# Nanobody substitutions against a bacterial ribonucleoside-diphosphate reductase

The nanobody covers a mostly helical surface of a bacterial ribonucleoside-diphosphate reductase, where exposed hydrophobic side chains lie among charged ones. Structures and changes in binding all come from computational prediction, with no laboratory measurement.

Target sequence, possibly a single domain: MHAIIYTKPNCPKCRLTDARLSMPHTTRLATDDDYTRFRAKGYQSMPVVQVYRGGTVVDEWSDLQVDSINRWNHA

Starting nanobody: QVQLQESGGGLVQPGGSLRLSCAASGSISGLDVMGWYRQAPGKQRELVAAIFSGGTTVYADSVKGRFTISRDNAKNTVYLQMNSLKPEDTAVYYCTADNLSRRLDYWGQGTQVTVSS

Co-folded model of the target and the binder:
Amino acid sequence: MHAIIYTKPNCPKCRLTDARLSMPHTTRLATDDDYTRFRAKGYQSMPVVQVYRGGTVVDEWSDLQVDSINRWNHA
Amino acid sequence: QVQLQESGGGLVQPGGSLRLSCAASGSISGLDVMGWYRQAPGKQRELVAAIFSGGTTVYADSVKGRFTISRDNAKNTVYLQMNSLKPEDTAVYYCTADNLSRRLDYWGQGTQVTVSS
């Protein structure tokens, strides 16, 4: 299991998500293509987090989501 | 170095209220986030609520509408007003503070909250 945290510049919610998610993860600044994909899914706030098992996304969320952080820290 | 001092825990009946306080002291400049974790017996620690210095708040779904986090930036104190308490809220509650740009986090010693008939 590995998560990707998509971030933007000057994003305290992104930094707190990075600091508090204890599962294996990396951060990436979102590209214009990333923003287009995320807005098409209805996500309007950063961060966007995707959790992978192998090559498959098994969970994802946008914004700072306390329950998602807790769920994956407890997994 | 930052020291966090919690207060306000105790025993309360279901449906009751408690207010937790946590005062930060020491090298407190740059604390971007203050918040609360809880750990129930036999469970892992979980984030309950956090407040950013700009006033943005976030909550676990299990406490939304019942708990309110607030912050007095002048006193570097965070509060957790806990209403409509349930037995499942029984835990040790830990105050936290973060300097996010320096990747430093600080933790209090914890205060026990017990909700029991």
């Amino acid at each position: 299991m590995h998560a990707i945290i998509y971030t933007k510049p000057n994003c305290p919610k992104c930094r707190l998500t990075d600091a508090r998610l204890s599962m294996p993860h990396t951060t990436r600044l979102a590209t214009d293509d990333d923003y287009t994909r995320f807005r098409a899914k209805g996500y309007q706030s950063m961060p966007v987090v995707q959790v992978y098992r192998g090559g498959t996304v098994v969970d994802e969320w946008s914004d700072l989501q306390v329950d998602s952080i807790n769920r994956w820290n407890h997994a | 170095q930052v020291q966090l001092q919690e207060s306000g825990g105790g025993l309360v009946q279901p449906g009751g209220s408690l207010r937790l306080s946590c005062a930060a002291s020491g090298s407190i400049s740059g604390l971007d986030v203050m918040g609360w974790y809880r750990q129930a017996p036999g469970k892992q620690r979980e984030l309950v609520a956090a407040i950013f210095s700009g006033g943005t708040t976030v909550y676990a779904d299990s406490v939304k509408g019942r708990f309110t986090i607030s912050r007095d930036n002048a006193k570097n104190t965070v509060y957790l007003q806990m209403n409509s308490l349930k037995p499942e809220d029984t835990a040790v509650y830990y105050c936290t503070a973060d300097n996010l740009s320096r990747r430093l986090d600080y933790w209090g010693q914890g205060t026990q909250v017990t909700v029991s008939s």

Numbering is sequential along each chain and follows no antibody scheme. The covered surface comprises a target helix bearing P12, K13, R15, L16, D18, A19 and R20, and a stretch from L64 to H74. Each candidate is built on and compared with the current lead, initially the starting nanobody. All substitutions are in the binder.

## A50→V + L100→T

A50 in CDR2 grazes target L16, while L100 in CDR3 rests against target R15 and L16. The pair is predicted to be very harmful and is dropped. No reliable pose emerges. Crowding at 50 or lost hydrophobic contact at 100 could be responsible.

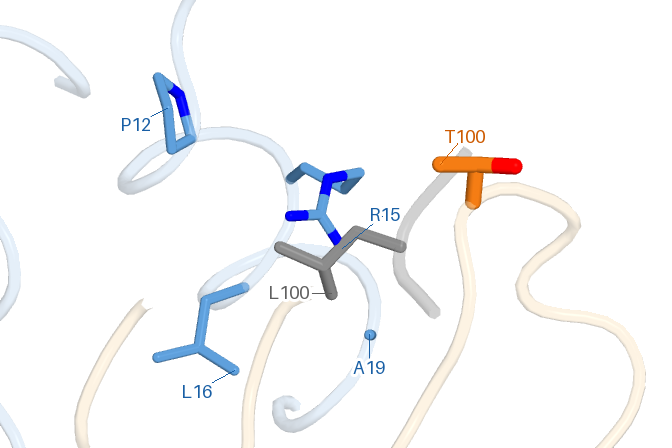
L100→T near target P12, R15, L16 and A19, with the old side chain gray, the new one orange and target residues blue. Throughout, dashed lines are the polar contacts of just the one model drawn; the text follows the consensus of the predictions, so the two can differ.

## V58→L + Y59→S

In CDR2, V58 lies against target L64 and V66, and Y59 just reaches V66. This candidate is also predicted to be very harmful, so the lead stands. It has no dependable pose; leucine may be too long for the site, but the two effects cannot be separated.

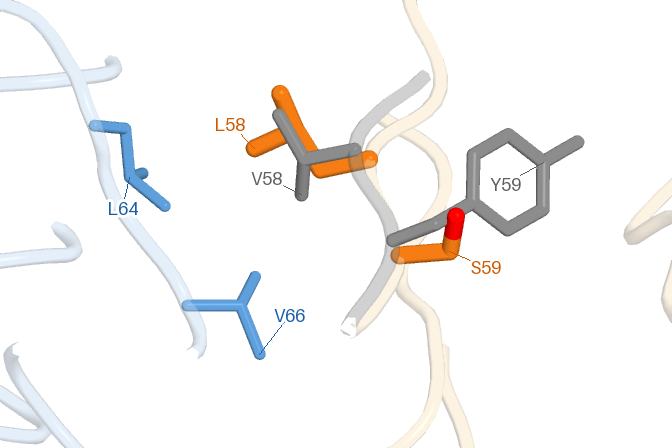
V58→L + Y59→S beside target L64 and V66.

## T96→I

T96 in CDR3 makes only glancing contact with target R20. Isoleucine here is predicted to be very harmful and is not kept. The model cannot place the binder with confidence, and the slight original contact does not explain why.

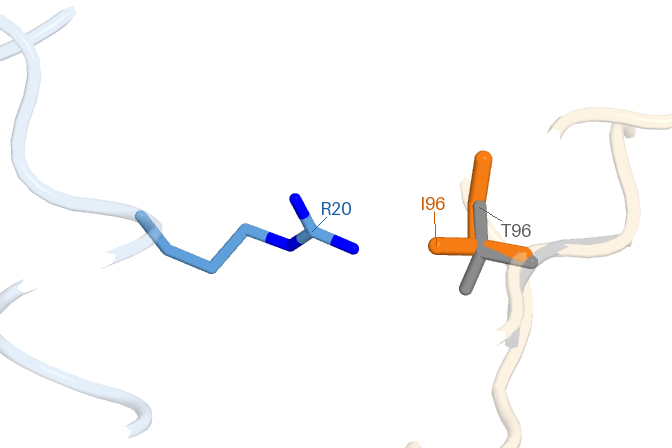
T96→I near target R20, with the variant laid onto the earlier design's pose.

## D98→S

D98 in CDR3 forms a salt bridge with target R20. Serine is predicted to be harmless but no improvement, leaving the lead unchanged. S98 hydrogen-bonds to R20, which suggests that a neutral partner suffices here.

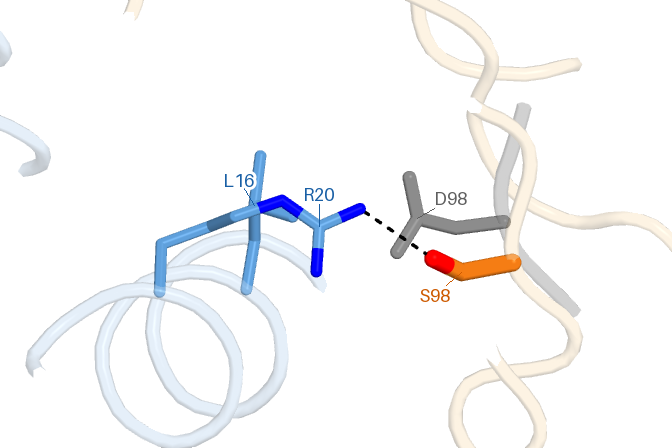
D98→S beside target L16 and R20.

## F52→L + T96→I + D98→S

F52 in CDR2 spans target P12, K13, L16 and L64, while T96 brushes R20 and D98 pairs with its charge. Together the substitutions are predicted to be helpful, and this candidate becomes the current lead.

L52 keeps the contacts with target P12 and L16, I96 only skims R20, and S98 hydrogen-bonds to it. Since neither CDR3 substitution helps alone, the gain may come from the smaller leucine or from the combination. The effect of I96 evidently depends on its neighbors.

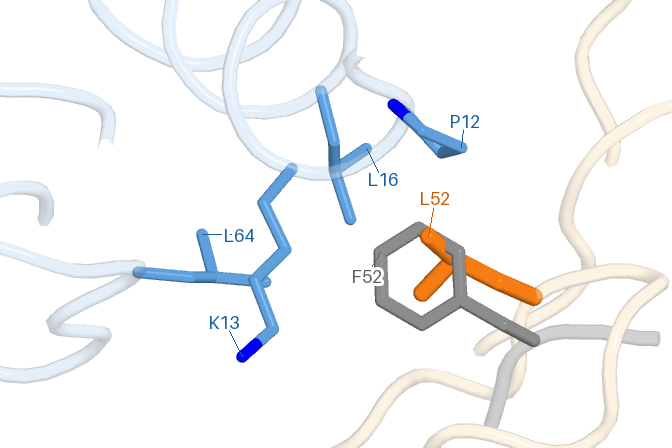
F52→L among target P12, K13, L16 and L64.

## Y59→A + D105→N

Y59 has marginal contact with target V66, and D105 in CDR3 makes a salt bridge to target R20. The pair is predicted to be helpful, and both join the lead. A59 remains peripheral, while N105 hydrogen-bonds to R20. An uncharged partner may be cheaper to bury, although trimming the tyrosine could also contribute.

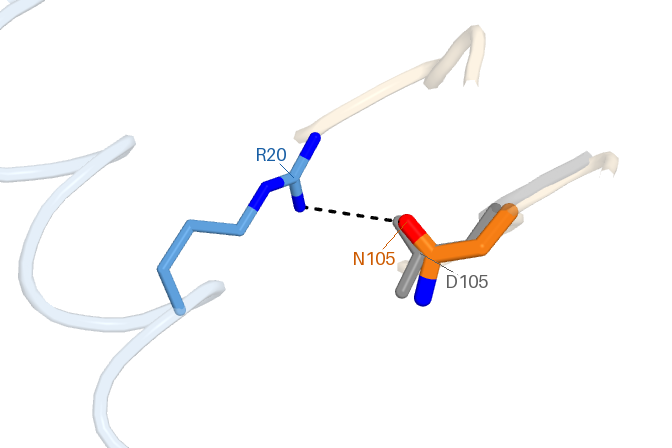
D105→N beside target R20.

## I96→D + L100→T

I96 sits at the edge of target R20, and L100 covers target R15 and L16. Changing both is predicted to be very harmful, and neither is kept.

D96 forms a salt bridge with R20, and binder D32 gains one with R15. T100 contacts and hydrogen-bonds to R15 but leaves L16. The new polar bonds apparently fail to offset the lost hydrophobic contact or the cost of desolvating an acid.

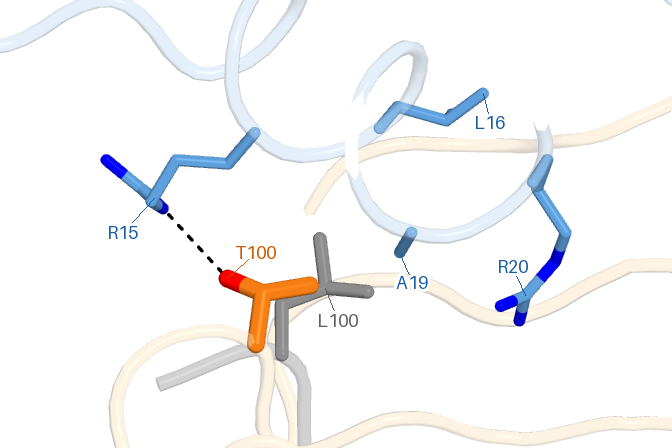
L100→T near target R15, L16, A19 and R20.

## A50→Y + V58→Y

A50 lightly touches target L16, and V58 meets target L64 and V66. Two tyrosines are predicted to be very harmful, so the lead holds. No trustworthy pose results, plausibly because one or both rings are too bulky to let the surfaces meet.

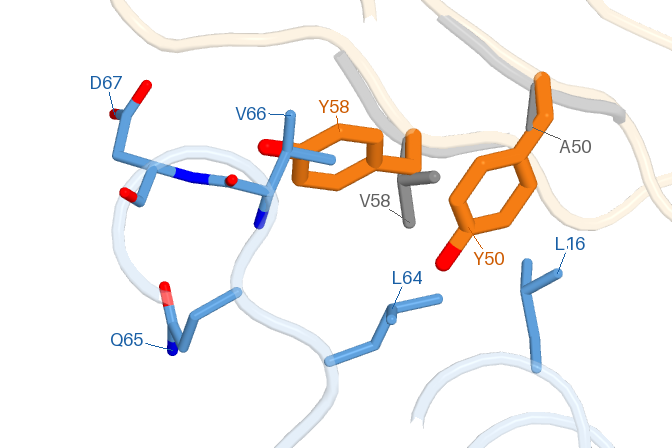
A50→Y + V58→Y laid onto the earlier design's pose, near target L16, L64, Q65, V66 and D67.

## L52→V

L52 nestles against target P12 and L16. Shortening it is predicted to be very harmful, and leucine stays. V52 loses P12 and scarcely reaches L16, so it is probably too short to bridge this hydrophobic patch.

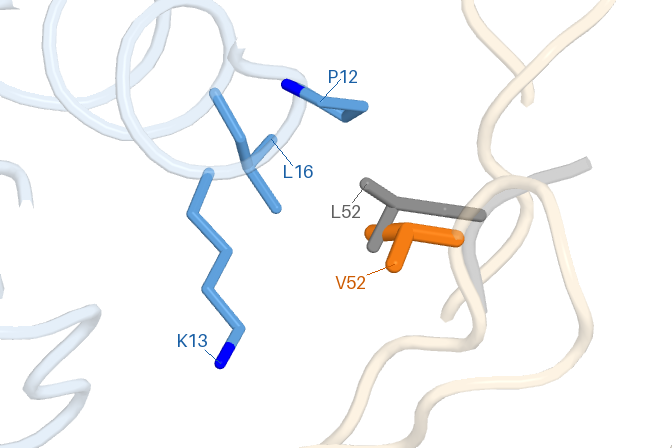
L52→V beside target P12, K13 and L16.

## V33→W + I96→W + L100→V

V33 in CDR1 leans on target L16, I96 grazes R20, and L100 contacts R15 and L16. The set is predicted to be very harmful and is discarded.

The pose shifts. W33 contacts target P12, K13, L16 and L64 and hydrogen-bonds to the P12 backbone. W96 reaches L16, while V100 retains only R15. Binder L52 loses L16, S98 loses its bond to R20, and Y37 trades packing against R20 for a hydrogen bond. The large rings seem to displace better-fitting contacts.

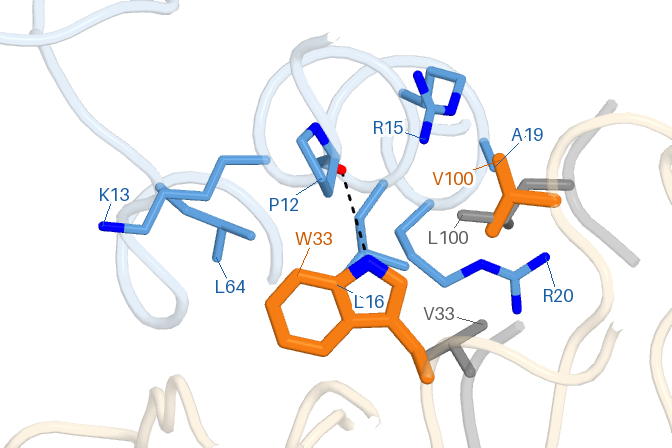
V33→W + L100→V among target P12, K13, R15, L16, A19, R20 and L64.

## V58→G + A59→Y

V58 packs against target L64 and V66, which A59 only just reaches at V66. This exchange is predicted to be harmless, though with no gain the lead is retained.

G58 faintly touches target L16, L64 and V66, and Y59 stays marginal. Binder V33, L47 and T56 pick up target A19, R20 and P12, respectively, while Y37 loses its packing on R20 and L100 loses L16. These changes may roughly cancel.

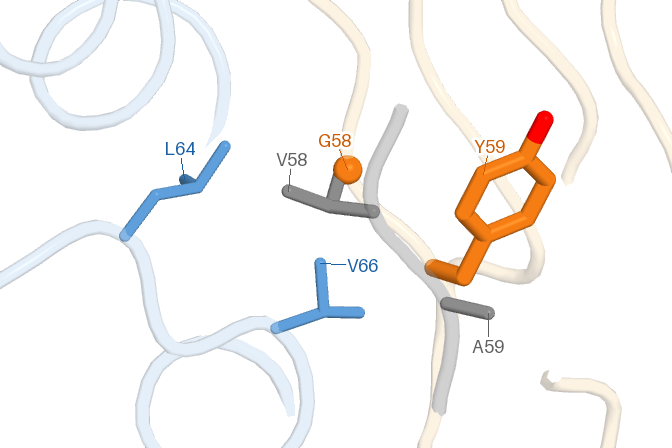
V58→G + A59→Y beside target L64 and V66.

## V33→A

V33 presses against target L16. Alanine is predicted to be helpful and enters the lead. A33 merely brushes L16 and R20, but binder L47 and I96 now pack against target R20, and L52 gains K13. Removing bulk probably lets the surrounding residues settle closer.

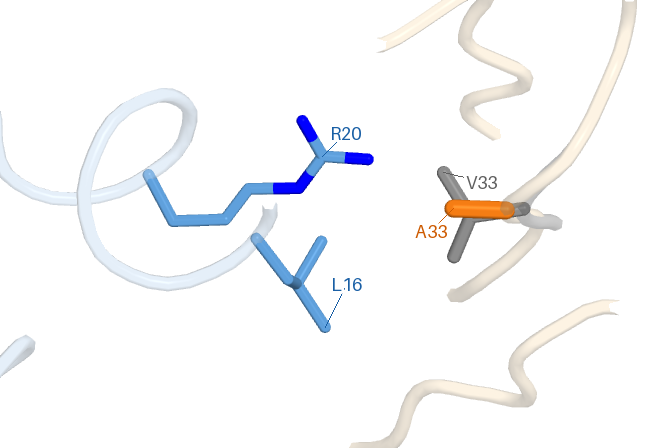
V33→A near target L16 and R20.

## S29→F + V58→E + S98→D

S29 in CDR1 has no consistent target contact, V58 sits on target L64 and V66, and S98 hydrogen-bonds to R20. The combination is predicted to be very harmful and is not adopted.

F29 still finds no steady partner, and E58 puts a charge against the same hydrophobic pair. D98 restores the salt bridge, but binder L47 and N105 lose their contacts with R20. Either acid could account for the decline.

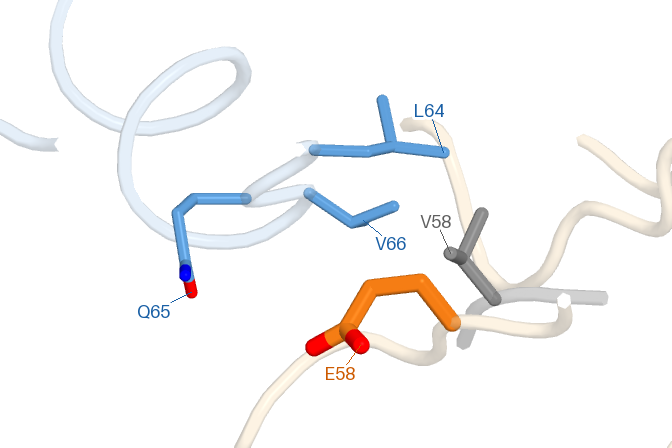
V58→E beside target L64, Q65 and V66.

## L100→I

L100 lies across target R15 and L16. Its isomer is predicted to be harmful, so leucine remains. I100 keeps both contacts and adds A19, leaving no obvious explanation in the contacts. Branching next to the backbone, shared with threonine and valine, may suit this position poorly.

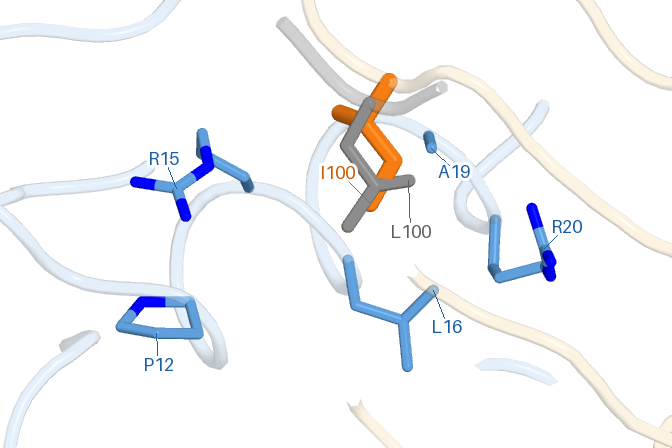
L100→I among target P12, R15, L16, A19 and R20.

## R103→I + N105→Q

In CDR3, R103 makes a salt bridge with target D18, and N105 hydrogen-bonds to target R20. The pair is predicted to be very harmful, and the lead is unchanged. I103 has no stable target contact, whereas Q105 keeps the hydrogen bond. The missing salt bridge is the likelier cause, though it is not isolated.

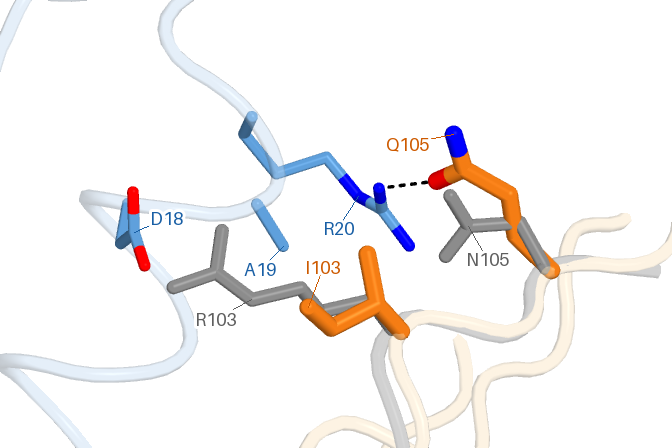
R103→I + N105→Q near target D18, A19 and R20.

## L52→F + S98→D

L52 contacts target P12, K13 and L16, and S98 hydrogen-bonds to R20. Restoring both starting residues is predicted to be very harmful, and the reversal is dropped.

F52 regains target L64 and D98 its salt bridge, but binder L47 and N105 lose R20, and R103 loses D18. As with T96→I alone, I96 accompanies F52 and D98, a grouping that may fit poorly.

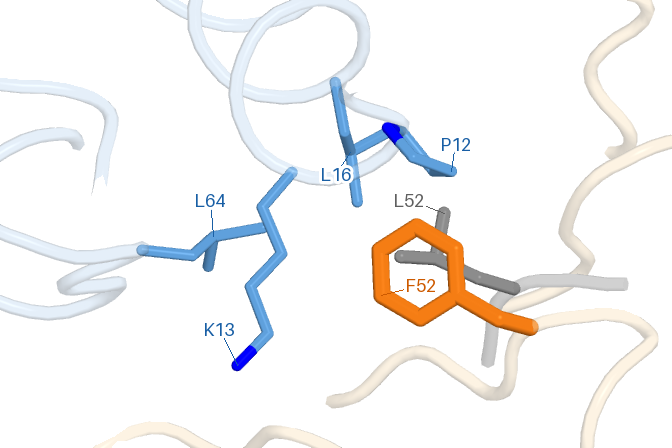
L52→F among target P12, K13, L16 and L64.

## The overall best design

The best design carries V33→A + F52→L + Y59→A + T96→I + D98→S + D105→N. It has a confidently modelled interface and is predicted to bind far better than the start.

Final nanobody: QVQLQESGGGLVQPGGSLRLSCAASGSISGLDAMGWYRQAPGKQRELVAAILSGGTTVAADSVKGRFTISRDNAKNTVYLQMNSLKPEDTAVYYCIASNLSRRLNYWGQGTQVTVSS

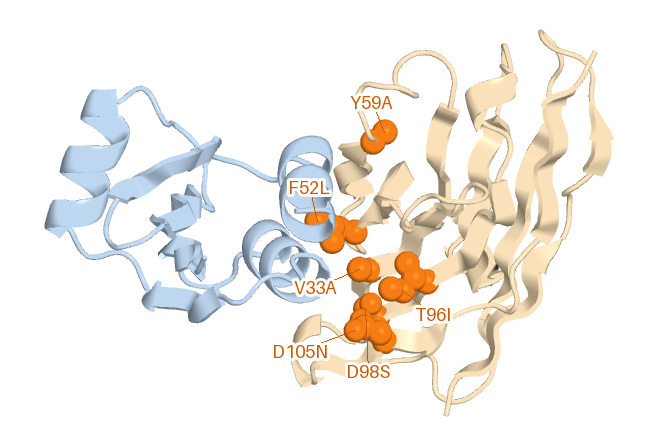
The whole final complex, with the target pale blue, the binder pale orange and side chains that differ from the start as orange spheres.

## What the predictions favor

Around target L16, the predictions favor leucine at binder positions 52 and 100, with a small alanine at 33. Target R20 is best served by packing from binder Y37, L47 and I96 and by neutral hydrogen bonds from S98 and N105, although I96 works only alongside other substitutions. Binder R103 supplies the positive partner for target D18.

On the other stretch, binder V58 covers target L64 and V66. Framework residues Q44, R45, L47 and D61 contact target H74, N70, V66 and D67, and are never varied.

The predictions disfavor valine at 52 and isoleucine at 100. Evidence from combined substitutions also argues against extra bulk at 33, 50 or 58, an acid at 58 or 96, and removing R103. Additional salt bridges or contacts do not by themselves improve predicted binding on this surface.